Scientist: The target is a bacterial response regulator, or possibly one domain of it: MSKGKILVVDDEPELVRAVSMRLRAEGYDVLTAMDGMQATNVAMRETLDLIILDIGMPAGDGHVVARRLRESIRTSAIPIIFLTAKTSELDFSRAYDEGVDKYITKPYDPLELMSAVDSLMRTGDQRQVT

The starting minibinder is: MDIFERRSAYWILELAKKAEEEGLEEDFPIRRIEQAIAFFRSEGRDEEVEELESILEIFRAAQ

The predicted pose of the binder on its target:
Amino acid sequence: MSKGKILVVDDEPELVRAVSMRLRAEGYDVLTAMDGMQATNVAMRETLDLIILDIGMPAGDGHVVARRLRESIRTSAIPIIFLTAKTSELDFSRAYDEGVDKYITKPYDPLELMSAVDSLMRTGDQRQVT
Amino acid sequence: MDIFERRSAYWILELAKKAEEEGLEEDFPIRRIEQAIAFFRSEGRDEEVEELESILEIFRAAQ
Repeated sequence: MSKGKILVVDDEPELVRAVSMRLRAEGYDVLTAMDGMQATNVAMRETLDLIILDIGMPAGDGHVVARRLRESIRTSAIPIIFLTAKTSELDFSRAYDEGVDKYITKPYDPLELMSAVDSLMRTGDQRQVT
Repeated sequence: MDIFERRSAYWILELAKKAEEEGLEEDFPIRRIEQAIAFFRSEGRDEEVEELESILEIFRAAQ
């Protein structure tokens, strides 16, 4: 049984592959998108439990995607992890205002990413049991 | 403390209140309300906990 459906959005194919492989190994269903327009379309068509999202994509800035998802009540509660090379205070401030749940900078620690995913996929007062 | 986790909890509080006002209880992800409650409880934010627990009760009954 799937632990949930996660969308991974980044225009770097090797990163998408590596992150997807780690998530699938943990039992998640993984969808992928290579730009912001595709990401928005997937999020509107699928029931997603979490989105991992890059900011600095040439076609479809991650901030635009985040704002778009926050505009509809159906998608506004989906957890968003930014996974990005952007480290400016402006990018952090925008992410904060957009209600982004976690900000992870590249190069990233895979253990940090997977811990953030686990935390956001867990119910607040329930624990996974064996 | 992660400032994004705190902002996210307040974001969920605002969304849950809006969803209740608009009668959209059936589709709201209960998991997010439970997570926000856990966060506010860990911070000693009793008013936010009480508000979300009231909303959670309504939303669970609707689903």

Colleague: All the structures and binding outcomes here are computed, and none is measured.

Scientist: Suppose the binder has Trp11 to Tyr and Glu34 to Arg. Would it be predicted to beat the starting design?

Colleague: Most likely, yes, so it becomes the reference, the design to beat. Like the tryptophan, Tyr11 rests against the target's Arg70 and hydrogen-bonds to the Ser76 backbone. Glu34 sits near the target's Asp125, negative beside negative, whereas Arg34 just brushes Thr123. Removing that repulsion may help, but the substitutions come together and neither can claim the credit.

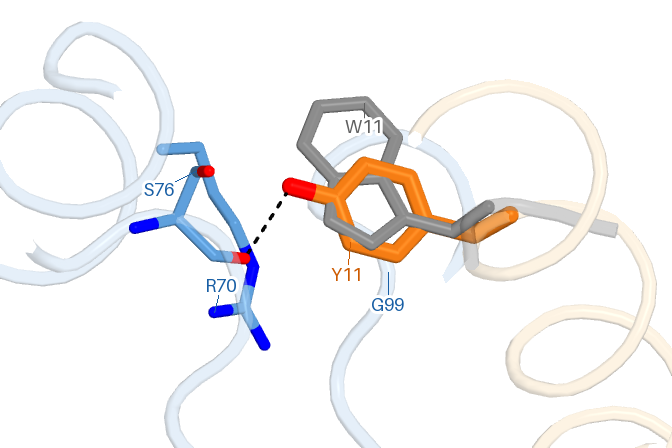
Trp11 to Tyr near the target's Arg70, Ser76 and Gly99, with the old side chain gray, the new one orange and target residues blue. These views use one predicted model apiece and draw its polar contacts as dashes; the discussion ignores those that don't recur across predictions.

Scientist: Is predicted binding tighter or looser after Ser8 to Asn?

Colleague: Looser, by the prediction. Ser8, in the binder's first helix, hydrogen-bonds to the target's Asp101. Asparagine keeps that bond, adds one to the Val100 backbone and touches Gly99, while the binder's Phe4 and Arg7 also gain contacts. Those additions don't explain the loss; perhaps the spot suits a smaller side chain.

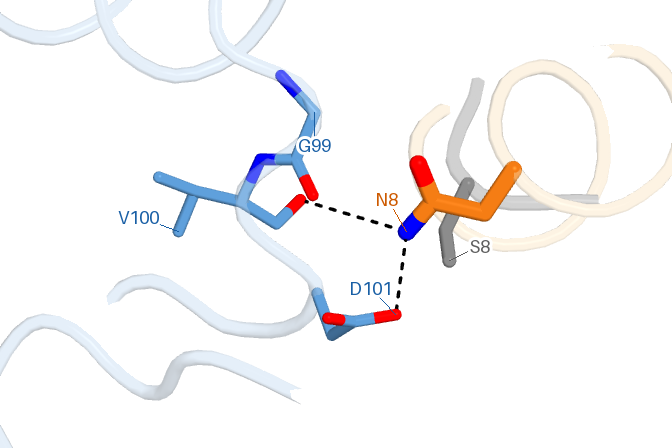
Ser8 to Asn beside the target's Gly99, Val100 and Asp101.

Scientist: Is Phe4 to Lys with Leu24 to Phe expected to let the binder engage the target more strongly?

Colleague: No, far less strongly in the model, which finds no reliable placement for it. In the reference, Phe4 nestles among the target's Phe92, Ala95, Tyr96 and Tyr103, and Leu24 reaches Ile73 from a loop. A charged lysine seems ill suited to that largely aromatic patch, though the extra bulk at 24 could also matter.

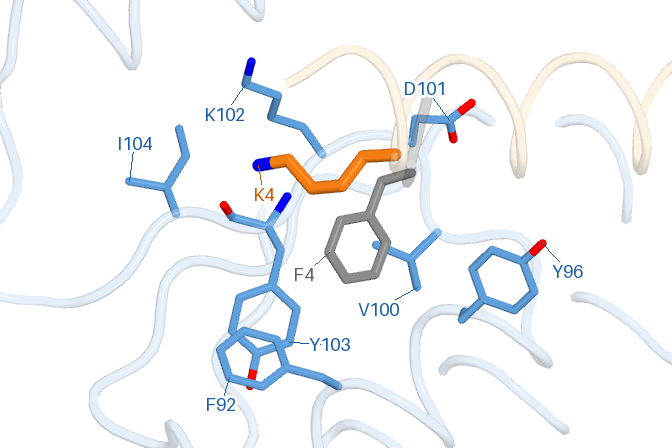
Phe4 to Lys, overlaid on the reference pose, near the target's Phe92, Tyr96 and Tyr103.

Scientist: If a variant with Glu5 to Leu and Arg31 to Ala were built, would it be expected to outdo the reference?

Colleague: Probably not; it would fall far short, with no convincing bound arrangement. Glu5 forms a salt bridge with the target's Arg127. Arg31, in the second helix, pairs with Asp49, bonds to its backbone and lies along Met121, Arg122 and Thr123. Neither replacement can form a salt bridge, and either loss could be responsible.

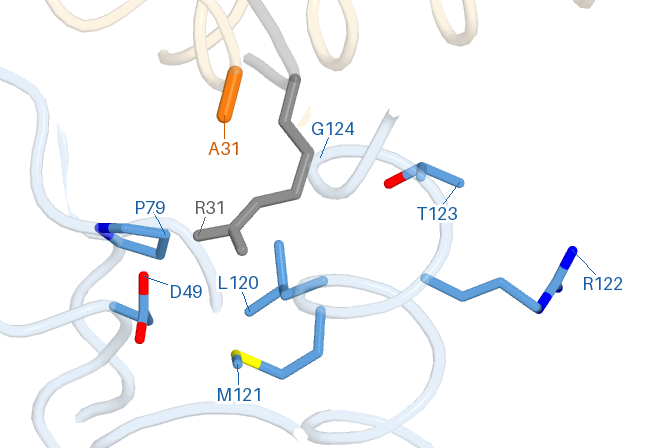
Arg31 to Ala near the target's Asp49, Met121, Arg122 and Thr123.

Scientist: Does Arg7 to Leu tighten or loosen the modelled binding?

Colleague: It's predicted to loosen it. Arg7 leans on the target's Tyr96 and hydrogen-bonds to the backbone of Tyr96 and Asp97. Leucine keeps only the nonpolar contact, although the binder's Phe28 and Arg31 gain interactions elsewhere. The lost bonds are tempting to blame, but one replacement can't establish that.

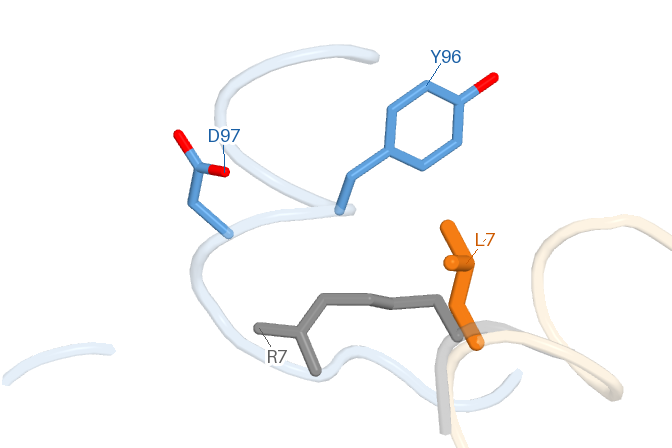
Arg7 to Leu beside the target's Tyr96 and Asp97.

Scientist: Will Ile3 to Pro give a stronger predicted hold?

Colleague: No, the expected hold is about the same. Ile3 sits against the target's Tyr96, and proline only grazes it, so that contact seems to contribute little. Proline is also often tolerated in a helix's first turn. The reference keeps isoleucine.

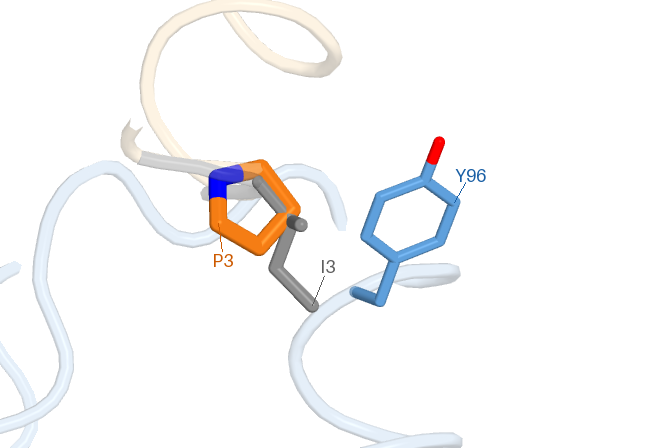
Ile3 to Pro next to the target's Tyr96.

Scientist: Would an Arg7 to Gly variant be predicted to bind better than the reference?

Colleague: Most likely, yes, and it becomes the new reference. Glycine gives up arginine's hydrogen bonds and hardly meets the target's Tyr96. So those bonds are dispensable, and losing them can't by itself explain the leucine result. Perhaps having no side chain lets the helix settle better, but the contacts don't show why.

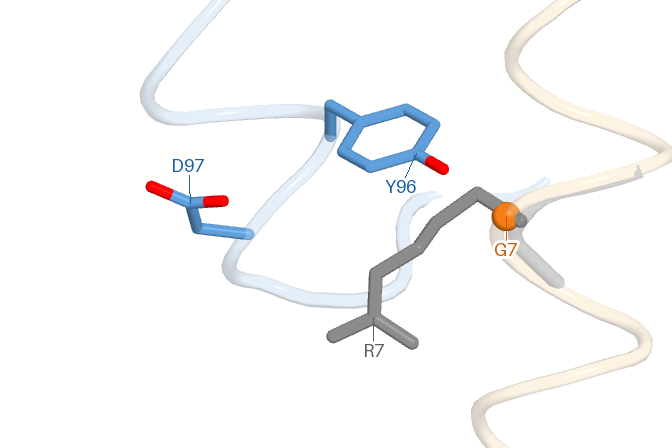
Arg7 to Gly beside the target's Tyr96 and Asp97.

Scientist: Is computed binding tighter or looser with Arg32 to Lys and Ala38 to Lys?

Colleague: Much looser, the prediction says, and no dependable complex emerges. Arg32 hydrogen-bonds to the target's Ala77 backbone, rests on Pro79 and forms a salt bridge with Asp101. Lysine keeps the charge but lacks the broad guanidinium group that can bond in several directions. Ala38 skims the target's Arg127, so lysine there might add repulsion too.

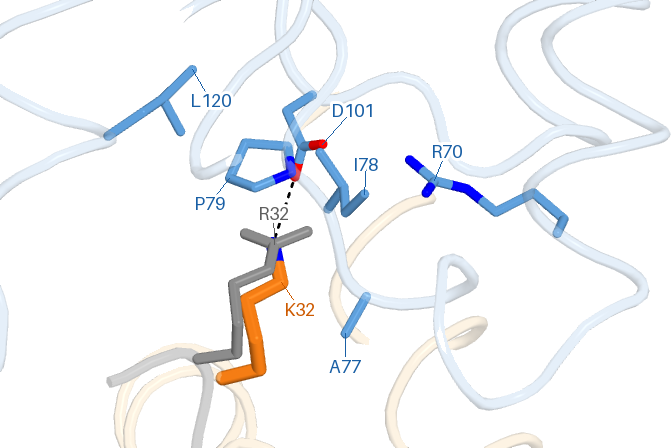
Arg32 to Lys near the target's Ala77, Pro79 and Asp101.

Scientist: Are Ala19 to Phe and Asp27 to Ile expected to make the binder engage more strongly?

Colleague: Yes, more strongly in the model, and both carry forward into the reference. Neither original residue makes lasting contact with the target. Phe19 now lies against its Ile73, Ile27 lightly touches the same residue, and the binder's Phe28 gains contact with Ala77. Covering this hydrophobic spot plausibly helps, though I can't divide the benefit between them.

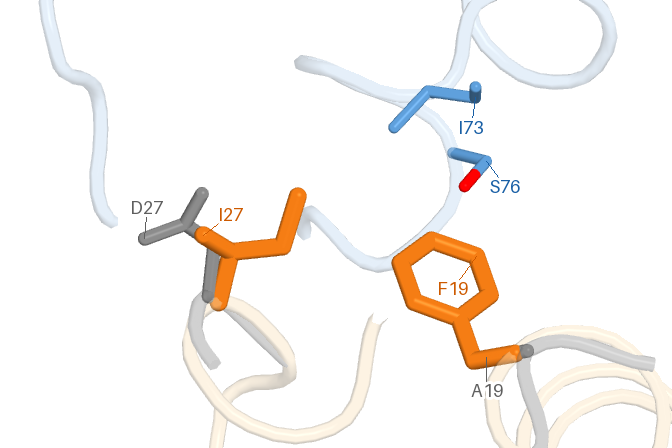
Ala19 to Phe and Asp27 to Ile near the target's Ile73 and Ser76.

Scientist: Assuming a variant with Phe19 to Met and Arg32 to Tyr were built, would it win?

Colleague: Probably not; it's predicted to trail badly, without a trustworthy pose. Methionine replaces the ring that covers the target's Ile73, and tyrosine can't reproduce Arg32's salt bridge to Asp101. That again raises suspicion about changing Arg32, without isolating it.

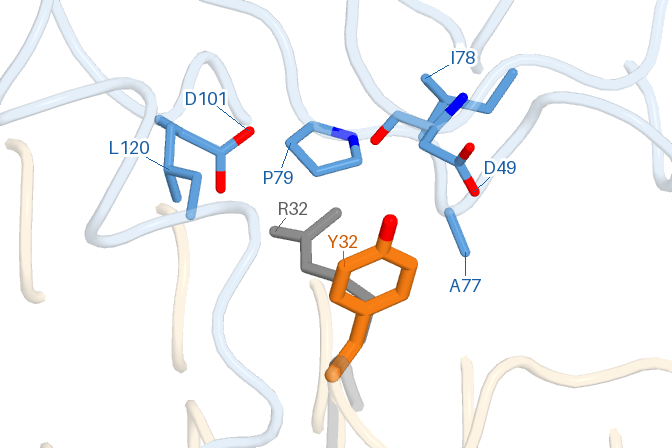
Arg32 to Tyr, overlaid on the reference pose, near the target's Ala77, Pro79 and Asp101.

Scientist: Is predicted binding tighter or looser after Glu50 to Arg and Ala61 to Lys?

Colleague: Neither, really, as computed. Both lie in the binder's third helix and make no persistent target contact before or after, which probably explains why the added positive charge matters so little. The reference stays.

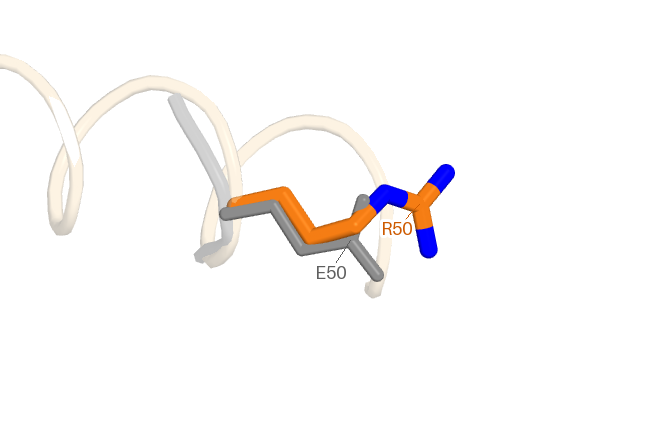
Glu50 to Arg, with no target residue close enough to be drawn.

Scientist: Will Leu15 to Phe with Phe19 to Met strengthen the modelled interaction?

Colleague: No, it's expected to be far weaker. Leu15 spans the target's Ser76 and Ala77, while phenylalanine reaches only Ser76. Met19 still meets Ile73, but the binder's Leu24 loses Ile73 and Phe28 loses Ala77. Despite new contacts from Arg32 and Gln35, the pair seems to disturb the fit around this target loop.

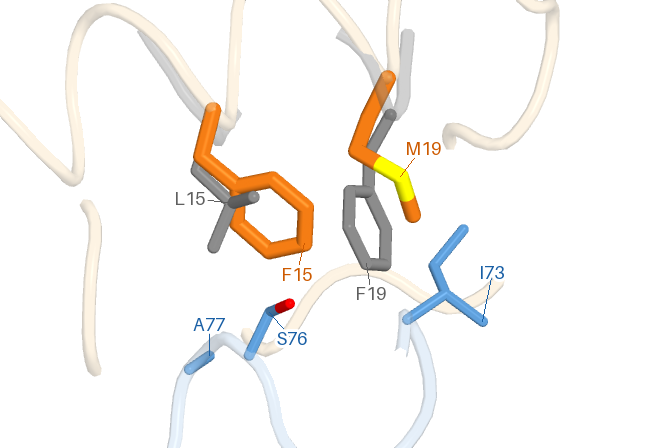
Leu15 to Phe and Phe19 to Met around the target's Ile73, Ser76 and Ala77.

Scientist: Would a variant with Tyr11 to His and Arg34 to His be expected to bind better?

Colleague: Probably not; it's predicted to fall short. In the current reference, Tyr11 lies against the target's Arg70, Ser76 and Gly99, and Arg34 against Gly124 and Asp125. His11 retains only the hydrogen bond to the Ser76 backbone, and His34 only the Gly124 contact. Histidine is shorter than both and usually uncharged, so lost reach or lost charge could be the cause.

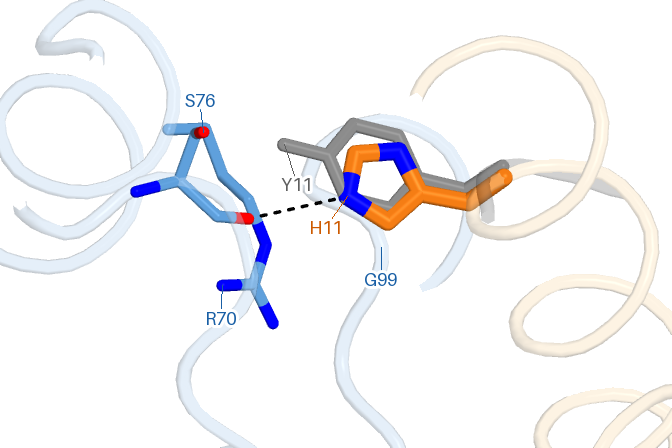
Tyr11 to His near the target's Arg70, Ser76 and Gly99.

Scientist: Is the prediction tighter or looser binding after Ile3 to Val and Tyr11 to Leu?

Colleague: Looser, in the model. Val3 still meets the target's Tyr96. Leu11 keeps Arg70 but loses Gly99 and Ser76, hydrogen bond included, although the binder's Ile12 picks up Ala77. Since position 3 tolerates proline, I suspect position 11, where leucine offers neither a ring nor a hydrogen-bond donor.

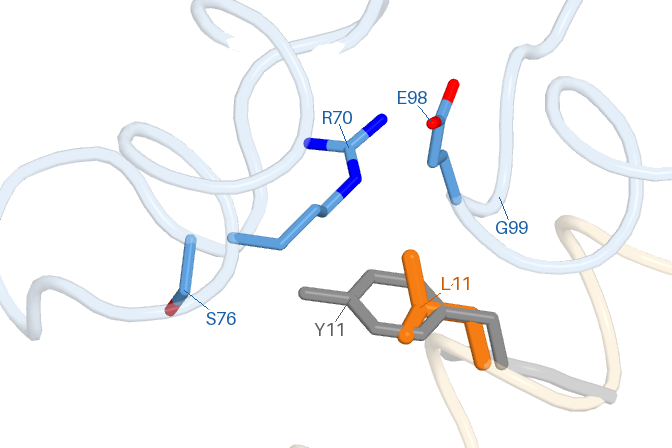
Tyr11 to Leu near the target's Arg70, Ser76 and Gly99.

Scientist: Is the binder expected to grip more strongly with Leu15 to Asn and Arg31 to Thr?

Colleague: No, its predicted grip is much weaker. Asn15 trades leucine's snug fit on the target's Ser76 and Ala77 for a hydrogen bond to Ser76. Thr31 still touches Thr123 but loses the Asp49 salt bridge and the bonds to the Asp49 and Leu120 backbones. Threonine looks too short to stand in for arginine, though both substitutions may cost something.

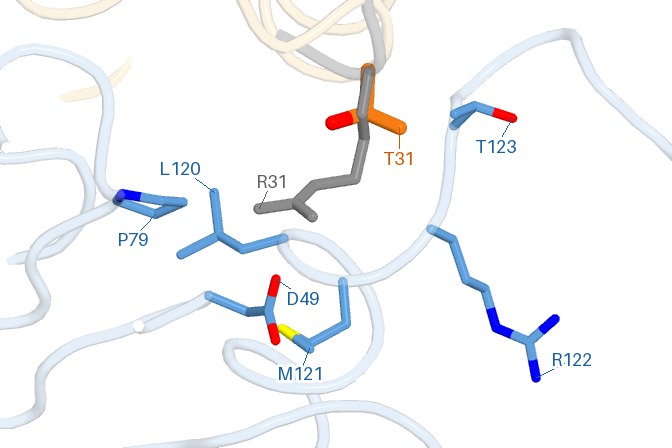
Arg31 to Thr near the target's Asp49, Leu120 and Thr123.

Scientist: If a Ser8 to Asp variant were built, would it be predicted to beat the reference?

Colleague: Probably not; it comes out far behind, and its position on the target is uncertain. Serine can donate a hydrogen bond to the target's Asp101, whereas aspartate would confront it with another negative charge. Asparagine is similar in size and does less predicted harm, which suggests a charge penalty on top of any crowding.

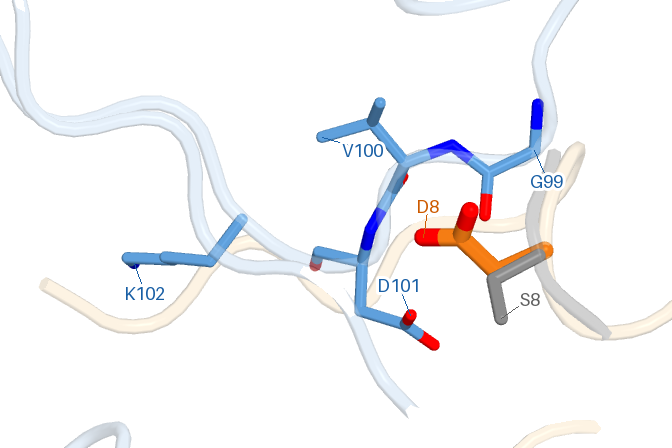
Ser8 to Asp, overlaid on the reference pose, beside the target's Asp101 and Lys102.

Scientist: Do Arg32 to Asn and Arg34 to Thr tighten or loosen the computed binding?

Colleague: They loosen it greatly, by the prediction. Asn32 keeps the bond to the target's Ala77 backbone but loses Pro79 and the Asp101 salt bridge. Thr34 only skims Gly124 and Asp125. The binder's Ile3 and Phe28 also lose their contacts with Tyr96 and Ala77. Removing long, positive side chains near the target's aspartates is a plausible cause.

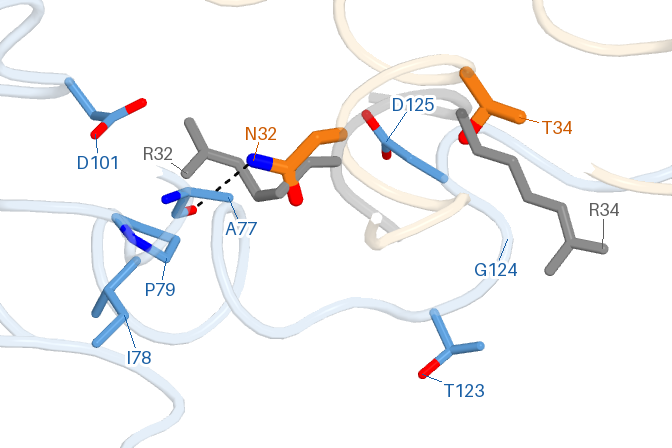
Arg32 to Asn and Arg34 to Thr near the target's Ala77, Pro79, Asp101, Gly124 and Asp125.

Scientist: Is Glu26 to Ala predicted to let the binder engage more strongly?

Colleague: No, about as strongly in the model. This binder loop position has no regular target contact with either residue, so there seems little to gain or lose. Glutamate stays.

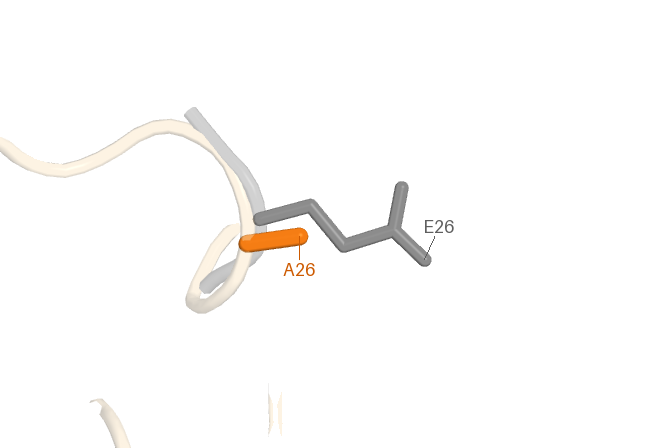
Glu26 to Ala, with no target residue near enough to be drawn.

Scientist: Which design is best overall?

Colleague: The one carrying Trp11 to Tyr, Glu34 to Arg, Arg7 to Gly, Ala19 to Phe and Asp27 to Ile. It's predicted to bind far better than the start, with a confidently modelled interface. Its sequence is: MDIFERGSAYYILELAKKFEEEGLEEIFPIRRIRQAIAFFRSEGRDEEVEELESILEIFRAAQ

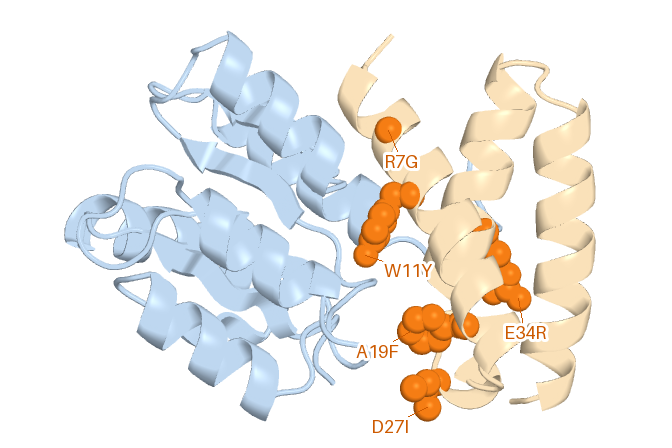
The whole final complex, with the target pale blue, the binder pale orange and side chains that differ from the start as orange spheres.

Scientist: So what does this target want from a binder?

Colleague: Along the binder's first helix, the predictions favor Phe4 in the target's aromatic patch, a small hydrogen-bond donor at 8 facing Asp101, and tyrosine at 11 between Arg70 and Ser76. Glycine does best of the residues tried at 7. They also favor hydrophobic cover for the target's Ile73 and Ala77, supplied by Leu15, Phe19, Leu24, Phe28 and Pro29.

In the second helix they favor arginines: Arg31 toward the target's Asp49, Arg32 toward Asp101 and Arg34 near Asp125, with Gln35 bonding to the Leu120 backbone. Most of these preferences rest on paired substitutions or contacts alone, so the individual contributions are uncertain. Positions 3, 26, 50 and 61 look tolerant.

The predictions argue against negative charge facing the target's aspartates, a larger residue at 8, lysine in the aromatic patch, and replacing Leu15 or those arginines, even with lysine at 32.